# Mutational refinement of a minibinder against a phage tail protein

The target was a phage tail protein from Hyphomicrobiales, or possibly a single domain of it. The site examined spanned a short strand, loops and a helix near its N-terminus, a linker rich in proline and glutamate, and helices and loops in its C-terminal half.

Target sequence: MPWAAANCVSTSPIAGGVEITDDEYRAAIEGIANGKVVSIEGGVFALIDPPMPEHEAPQEPEPAPPTLEDYRAAIRAHVDATAQARLYDNAVSCASYLNSTNPVWAAEAQAFVAWRDAVWAYVFAELDKVQSGQREQPTVEQFVAELAAAVPMEWPP

The starting binder had 85 residues and three helices: SERMLRRNMRYMKRAMRKLAKMLRKRYEKVKAKGDPGEAARARAKLTMVYNKIKRALERAVRNGSLMDKDAIEDAVALMAEKLLQ

Computed backbone of the complex, before any changes:
Amino acid sequence: MPWAAANCVSTSPIAGGVEITDDEYRAAIEGIANGKVVSIEGGVFALIDPPMPEHEAPQEPEPAPPTLEDYRAAIRAHVDATAQARLYDNAVSCASYLNSTNPVWAAEAQAFVAWRDAVWAYVFAELDKVQSGQREQPTVEQFVAELAAAVPMEWPP
Amino acid sequence: SERMLRRNMRYMKRAMRKLAKMLRKRYEKVKAKGDPGEAARARAKLTMVYNKIKRALERAVRNGSLMDKDAIEDAVALMAEKLLQ
Repeated sequence: MPWAAANCVSTSPIAGGVEITDDEYRAAIEGIANGKVVSIEGGVFALIDPPMPEHEAPQEPEPAPPTLEDYRAAIRAHVDATAQARLYDNAVSCASYLNSTNPVWAAEAQAFVAWRDAVWAYVFAELDKVQSGQREQPTVEQFVAELAAAVPMEWPP
Repeated sequence: SERMLRRNMRYMKRAMRKLAKMLRKRYEKVKAKGDPGEAARARAKLTMVYNKIKRALERAVRNGSLMDKDAIEDAVALMAEKLLQ
């Protein structure tokens, strides 16, 4: 029997939660996928819109500056996510099809590897500009967004 | 907690890998029928399905909305069922 509590569902009992029906459990999962929030106010299961945060002001311990490894990790995540969006397990898996006897997979792997090389060529060129003072250091998020726009993946037809 | 989040992120990653394999098999069956237009539409739909589930699942796991492995797996299955109708 599934269970609900504030903001969550489980297949196991939750302390302070309520037991819900299979239909409510399915509704809860669908609602969570669409941005709804599970409520058990008054012991009653409901799906509600997210409450407005009372304070969402950024916390101001100043975060440590991003390191080169923070950028590398984000870029690797972007490369892996691109392969996953084409239904490969990850970038290494996609690249492993370079010599596949399936011509569609081989063509996709070749395009992916060429794109991945272009991604890193762009990354090193922009790093060089930052280190030489030709551009201000972007945030990690800004850089990944600009990378995706500047070097888009184009899968073969 | 941090430990529970890391555990659930591992479950999510594994569930998404299983989904990707299932979607690829579905695509290959459509492609084997030999209609290039049908194959192109299937690839586009299956790519959209994967990305939509991934985004929703990442949000839910980070928010703590799915408490255990079975809830995470059920979420993938139910979202896939709905989107593949």

Every structure and outcome described here was computed, and none was measured. In each round, a script mutated the best design so far, termed the current lead, and the variant was compared with it.

## Round 1: Lys31→Tyr + Ser65→Ala

Binder Lys31 lay in helix 1 and Ser65 in the loop before helix 3. Neither had assignable contacts, because the starting design could not be placed reliably on the target. The variant scored above it and became the current lead. Tyr31 rested against target Asn102, and Ala65 against target Ile32. Added nonpolar surface may have helped the binder settle, although the two contributions could not be separated.

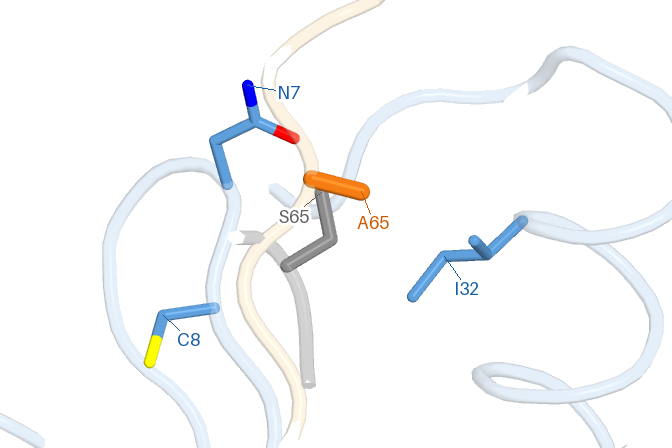
Ser65→Ala near target Asn7, Cys8 and Ile32, with the old side chain gray, the new one orange and target residues blue. In every panel, a dashed line is a polar contact in that particular model; some don't hold up in repeat predictions, and the text doesn't count them.

## Round 2: Met67→His + Ala75→Ile + Leu78→Met

In the binder loop, Met67 touched target Val9 and Ile32. In helix 3, Ala75 grazed target Ile29, while Leu78 met target Arg26, Ile29 and Glu30. Predicted binding was stronger, and all three mutations were kept. His67 lay against target Cys8, Ser10 and Ile14, and both it and Ala65 formed backbone hydrogen bonds with target Val9. Ile75 covered target Ile29, Ile32 and Ala33, while Met78 retained Ile29 and Glu30. Pairing with the strand and filling a hydrophobic patch probably outweighed the contacts lost at target Asn34 and Gly35.

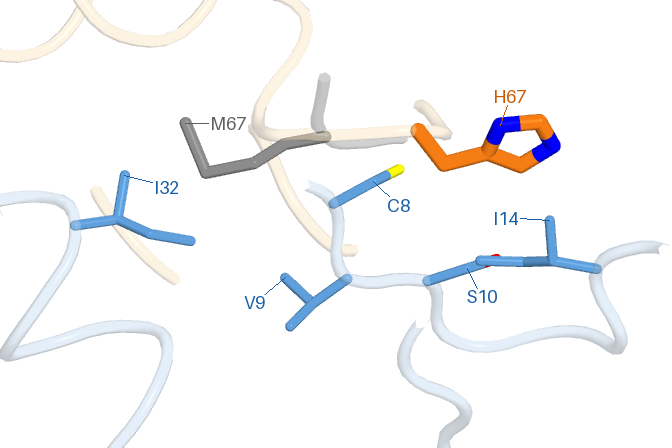
Met67→His beside target Cys8, Val9, Ser10, Ile14 and Ile32.

## Round 3: Asn63→His + Ala65→Leu + Asp70→Gln

The backbone of binder Asn63, in helix 2, hydrogen-bonded to target Asn7. Ala65 contacted target Val9 and Ile32, and Asp70, in helix 3, touched target Thr11. The variant scored below the current lead. These contacts survived, and Leu65 also reached target Asn7 and Val37, but His67 lost target Cys8. The larger leucine may have shifted the loop.

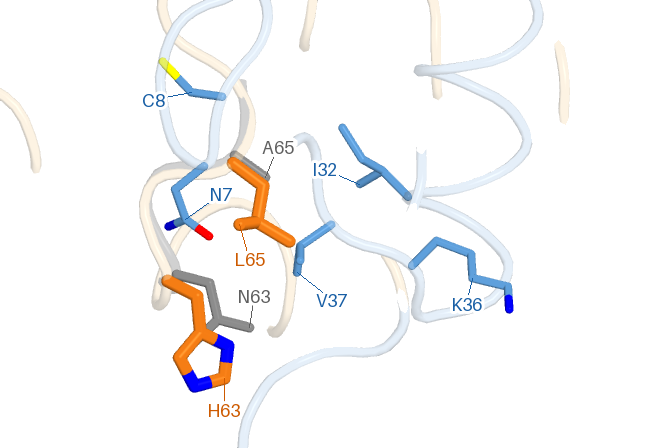
Ala65→Leu and Asn63→His near target Asn7, Cys8, Ile32 and Val37.

## Round 4: Glu2→Arg

Binder Glu2, at the start of helix 1, had no persistent contact with the target. The predicted effect was neutral, and the mutation was not kept. Arg2 found no partner either, which probably explained why reversing the charge mattered so little.

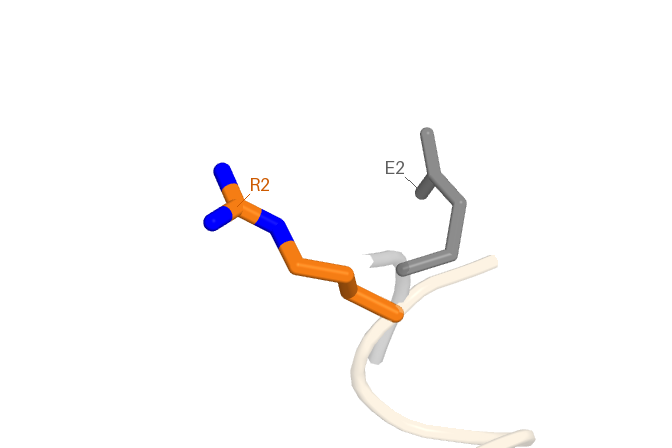
Glu2→Arg, with no target residue near enough to be drawn.

## Round 5: Ala65→Phe + Asp70→Phe

Binder Ala65 paired with target Val9 and touched Ile32, while Asp70 rested on target Thr11. Predicted binding was weaker. Phe70 kept Thr11 and Phe65 added target Asn7 and Val37, but His67 again lost target Cys8, and Asn63 lost its hydrogen bond. The resemblance to round 3 suggested crowding at position 65, though position 70 had changed both times.

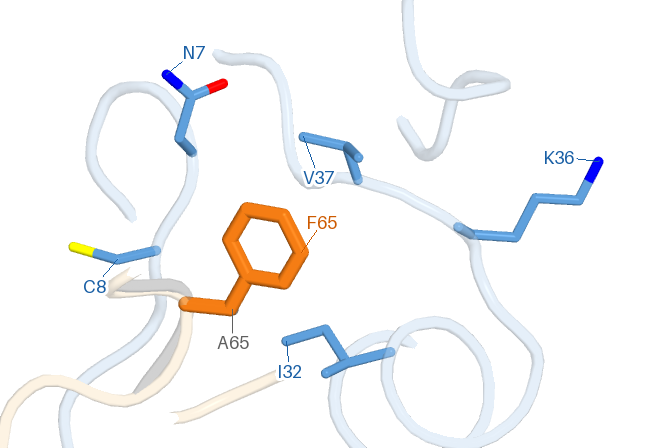
Ala65→Phe near target Asn7, Cys8, Ile32 and Val37.

## Round 6: Asp74→Pro

Binder Asp74, in helix 3, lay against target Tyr25 and hydrogen-bonded to it. The predicted effect was strongly negative, and the binder no longer had a reliable placement. Proline lacks both the carboxylate and a backbone amide hydrogen, so it probably removed the bond and distorted the helix at once.

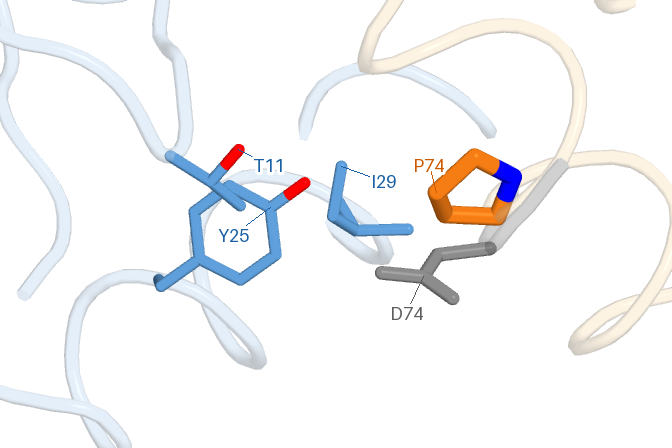
Asp74→Pro near target Thr11, Tyr25 and Ile29.

## Round 7: Ala71→Gln + Lys82→Arg

In binder helix 3, Ala71 brushed target Val9, Thr11, Tyr25 and Ile29, and Lys82 formed a salt bridge with target Glu30. The variant scored far below the current lead. Arg82 preserved the bridge. Gln71 hydrogen-bonded to the backbone of target Val9, while Ala65 lost its own bond there, suggesting that glutamine had intruded on the strand pairing. Farther away, binder Arg43 lost its bond to target Arg86.

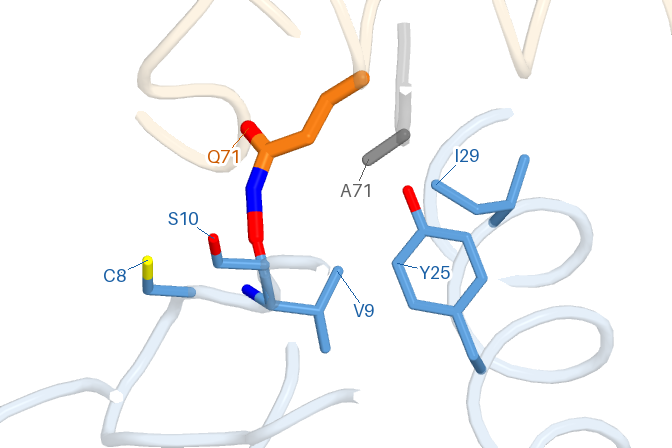
Ala71→Gln among target Val9, Ser10, Tyr25 and Ile29.

## Round 8: Lys13→Arg

Binder Lys13, in helix 1, made no lasting target contact. This variant scored above the current lead and replaced it. Arg13 lay against target Ala77, and binder Ala20, Lys21 and Arg24 gained contacts with target Gln84, Asp89 and Leu87, respectively. Arginine's longer reach may have seated helix 1 more closely, although Glu28 and Tyr50 of the binder lost some packing.

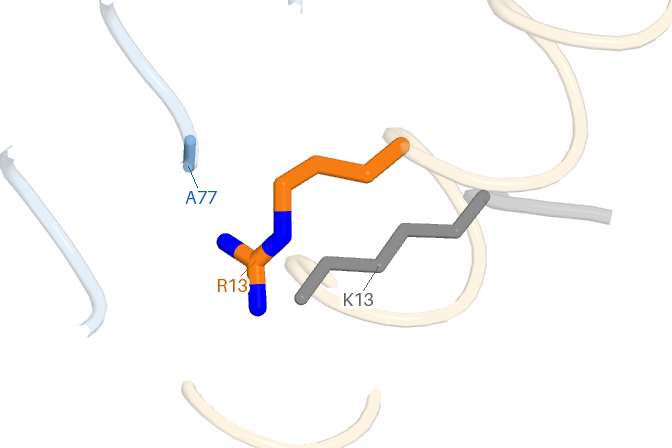
Lys13→Arg beside target Ala77.

## Round 9: Arg24→Tyr

Binder Arg24, in helix 1, packed against target Leu87 and Tyr88 and hydrogen-bonded to the Leu87 backbone. Predicted binding was weaker. Tyr24 held no stable contact, Lys21 lost target Asp89, and binder Tyr27 lost target Trp105. A rigid ring apparently could not follow arginine's flexible path to the backbone.

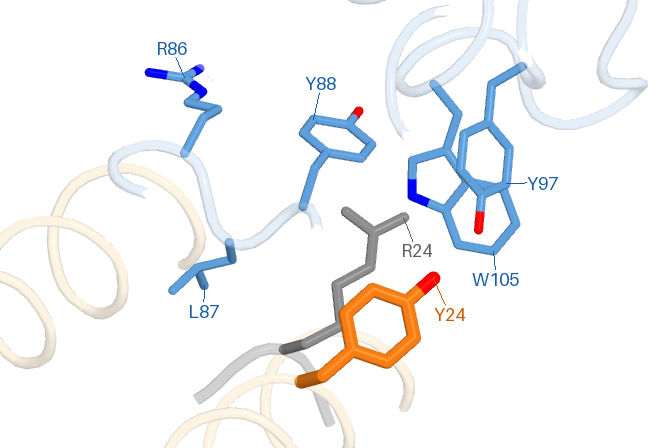
Arg24→Tyr near target Leu87, Tyr88, Tyr97 and Trp105.

## Round 10: Glu2→Arg + Arg17→Ser

In helix 1 of the current lead, Glu2 now touched target Pro63, and Arg17 lay against target Gln84. The predicted effect was positive, and both mutations were carried forward. Arg2 formed a salt bridge with target Glu60, bonded to the Pro61 backbone and packed against Pro61 and Pro63. Ser17 only skimmed target Gln84 and Asp89, while binder Arg6 gained a salt bridge with target Asp70. Positive charge plausibly suited this acidic region, but Glu2→Arg had been neutral in round 4, so the gain may have depended on Ser17 or the earlier Arg13.

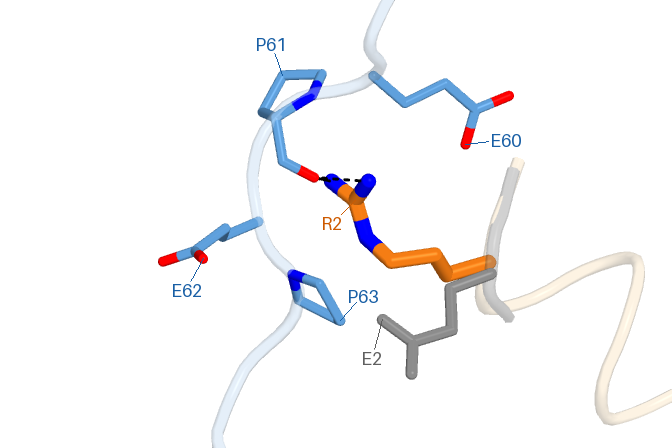
Glu2→Arg beside target Glu60, Pro61, Glu62 and Pro63.

## Round 11: Arg24→Lys

Binder Arg24 now hydrogen-bonded to target Tyr97 as well as the Leu87 backbone, and still packed against Leu87 and Tyr88. The variant scored below the current lead. Lys24 gave up these contacts for a salt bridge with target Asp89. Charge alone therefore seemed insufficient, probably because arginine's broad guanidinium group can bridge partners that lysine's amine cannot.

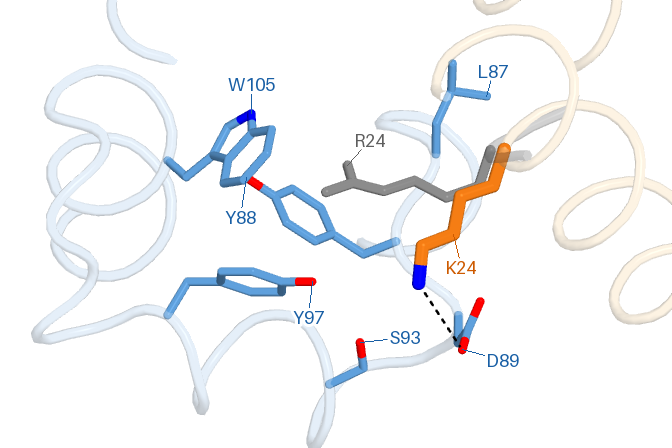
Arg24→Lys near target Leu87, Tyr88, Asp89 and Tyr97.

## Round 12: Arg43→Asn + Asp70→Glu

Binder Arg43, in helix 2, formed a salt bridge with target Glu108 and bonded to the backbone of target Arg86, despite their like charges. Binder Asp70 touched target Thr11. The predicted effect was negative. Glu70 kept its contact, but Asn43 scarcely reached Arg86, and the Arg6 salt bridge disappeared. The short, neutral asparagine seemed the likelier cause.

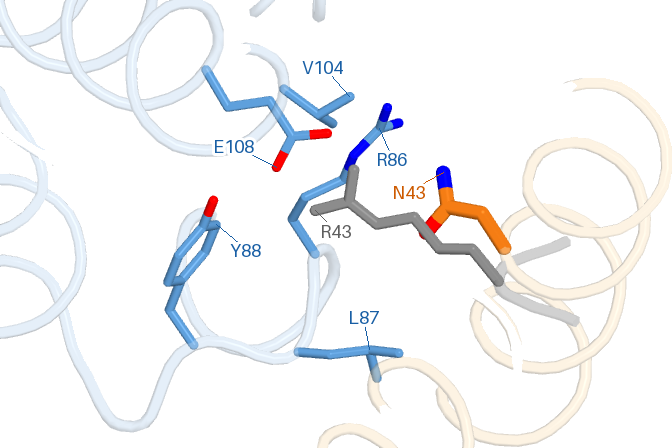
Arg43→Asn near target Arg86, Leu87 and Glu108.

## Round 13: Tyr31→Gly

Binder Tyr31 hydrogen-bonded to target Asn102 and rested on Trp105. Predicted binding was essentially unchanged, and tyrosine was retained. Gly31 made no sustained contact, but Arg24 now touched target Trp105, perhaps compensating. The tyrosine appeared dispensable in this design.

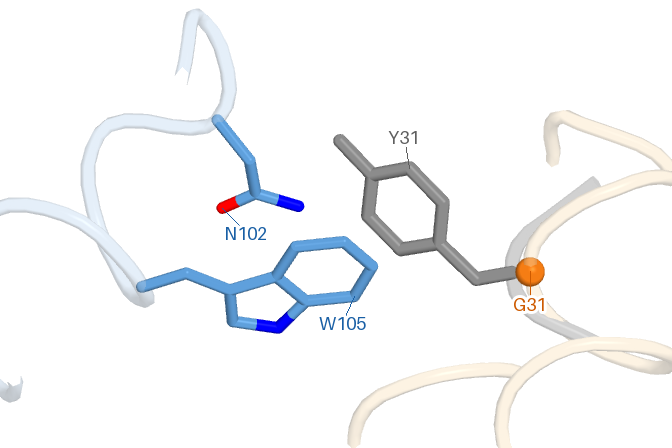
Tyr31→Gly near target Asn102 and Trp105.

## Round 14: Arg43→Trp + Asp68→Asn

Binder Arg43 linked target Arg86 and Glu108, while Asp68, in the loop, hydrogen-bonded to target Ser10, Thr11 and Ser12 and to the Thr11 backbone. Predicted binding was much weaker. Trp43 packed against target Leu87, Val104, Trp105 and Glu108 and hydrogen-bonded to Glu108, but the salt bridge and Arg86 bond were gone. Asn68 kept only the bonds to the Ser10 and Thr11 side chains, and helix 1 lost contacts too. Extra packing apparently could not replace the charged groups, though either mutation might have dominated.

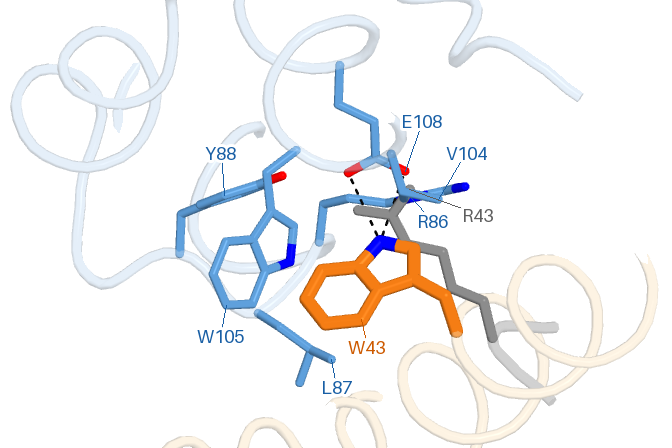
Arg43→Trp among target Arg86, Leu87, Val104, Trp105 and Glu108.

## Round 15: Arg6→Trp + Glu28→Gln + Arg43→Asn

In binder helix 1, Arg6 paired with target Asp70 and Glu28 grazed target Tyr97; Arg43 held target Arg86 and Glu108. The variant scored below the current lead. Trp6 found no steady partner, Asn43 made only glancing contacts, and Gln28 touched target Trp105 as Tyr27 lost its bond there. Removing the salt bridges of both arginines was a plausible cause.

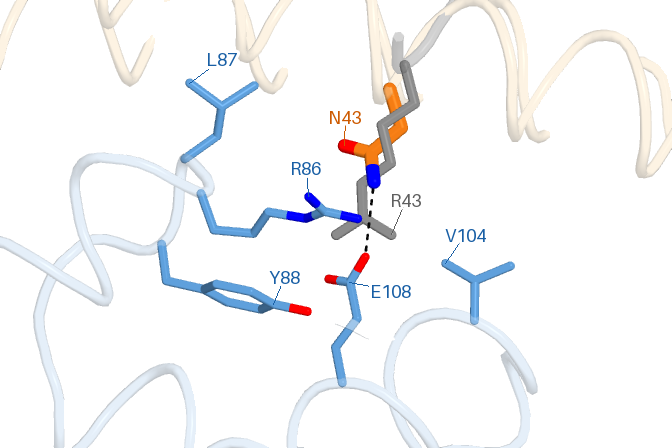
Arg43→Asn near target Arg86, Leu87, Val104 and Glu108.

## Round 16: Arg2→Tyr + Arg59→Gln + Asp70→Leu

Binder Arg2 engaged target Glu60, Pro61 and Pro63, Arg59 in helix 2 bonded to the backbone of target Ala33, and Asp70 touched target Thr11. The variant scored about level with the current lead and was not adopted. Tyr2 kept only Pro63, Gln59 lost contact, and Leu70 stayed on Thr11, while Asp68 gained a bond to the backbone of target Ser12. These positions seemed tolerant, although opposing effects could have cancelled.

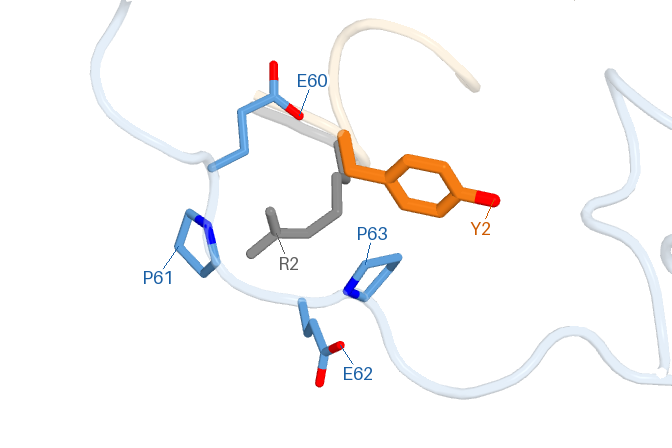
Arg2→Tyr beside target Glu60, Pro61, Glu62 and Pro63.

## Round 17: Arg2→Leu + Arg24→Met + Ala71→Glu

Binder Arg2 contacted the target linker, Arg24 bonded to target Leu87 and Tyr97, and Ala71 sat lightly against target Val9, Thr11, Tyr25 and Ile29. The predicted effect was strongly negative. Leu2 only brushed target Glu60, and Met24 packed against target Leu87, Tyr88 and Trp105 without hydrogen bonds. Glu71 pressed against target Val9, Ser10 and Tyr25 and bonded to Thr11, while helix 1 lost contacts elsewhere. Lost bonds at position 24 and crowding at 71 would both fit earlier rounds.

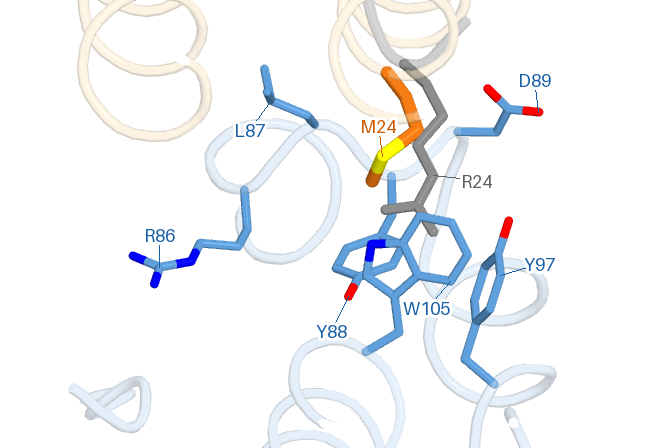
Arg24→Met near target Leu87, Tyr88, Tyr97 and Trp105.

## The resulting design

The best design overall came from round 10 and carried Glu2→Arg + Lys13→Arg + Arg17→Ser + Lys31→Tyr + Ser65→Ala + Met67→His + Ala75→Ile + Leu78→Met. It scored far above the starting design, and its interface was predicted with confidence.

Final sequence: SRRMLRRNMRYMRRAMSKLAKMLRKRYEKVYAKGDPGEAARARAKLTMVYNKIKRALERAVRNGALHDKDAIEDIVAMMAEKLLQ

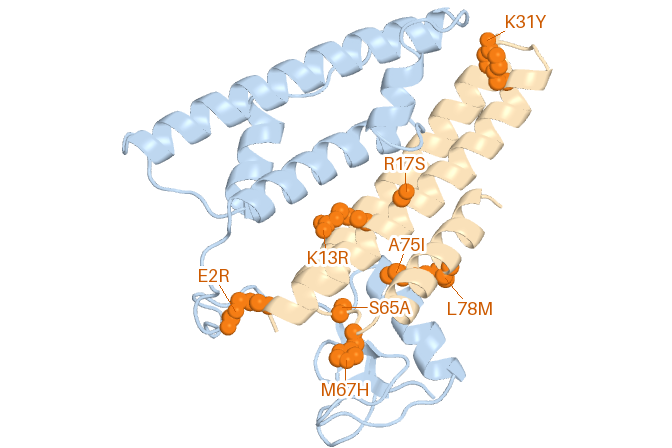
The final complex, with the target pale blue, the binder pale orange and side chains that differ from the start shown as orange spheres.

## What the predictions favored

At the target's N-terminal region, the predictions favored a binder loop that paired with the Val9 backbone through Ala65 and His67, with Asp68 accepting hydrogen bonds from target Ser10, Thr11 and Ser12. Helix 3 supplied Asp74 for target Tyr25, the nonpolar Ile75 and Met78 for the patch around target Ile29, and a positive residue at 82 for target Glu30.

At the C-terminal region, they favored arginine at binder position 13 against target Ala77, at 24 for the target's Leu87 backbone and Tyr97, and at 43 for its Arg86 backbone and Glu108. Single mutations supported the first two, whereas position 43 was only changed alongside others. Binder positions 2, 31, 59 and 70 appeared more permissive.

The predictions argued against proline at binder position 74, against trading the hydrogen bonds of Arg24 or Arg43 for packing alone and, on evidence from combined mutations, against enlarging Ala65 or Ala71. Several variants gained contacts at the mutated residue yet had weaker predicted binding, so a new side chain was best judged by what it did to the whole interface.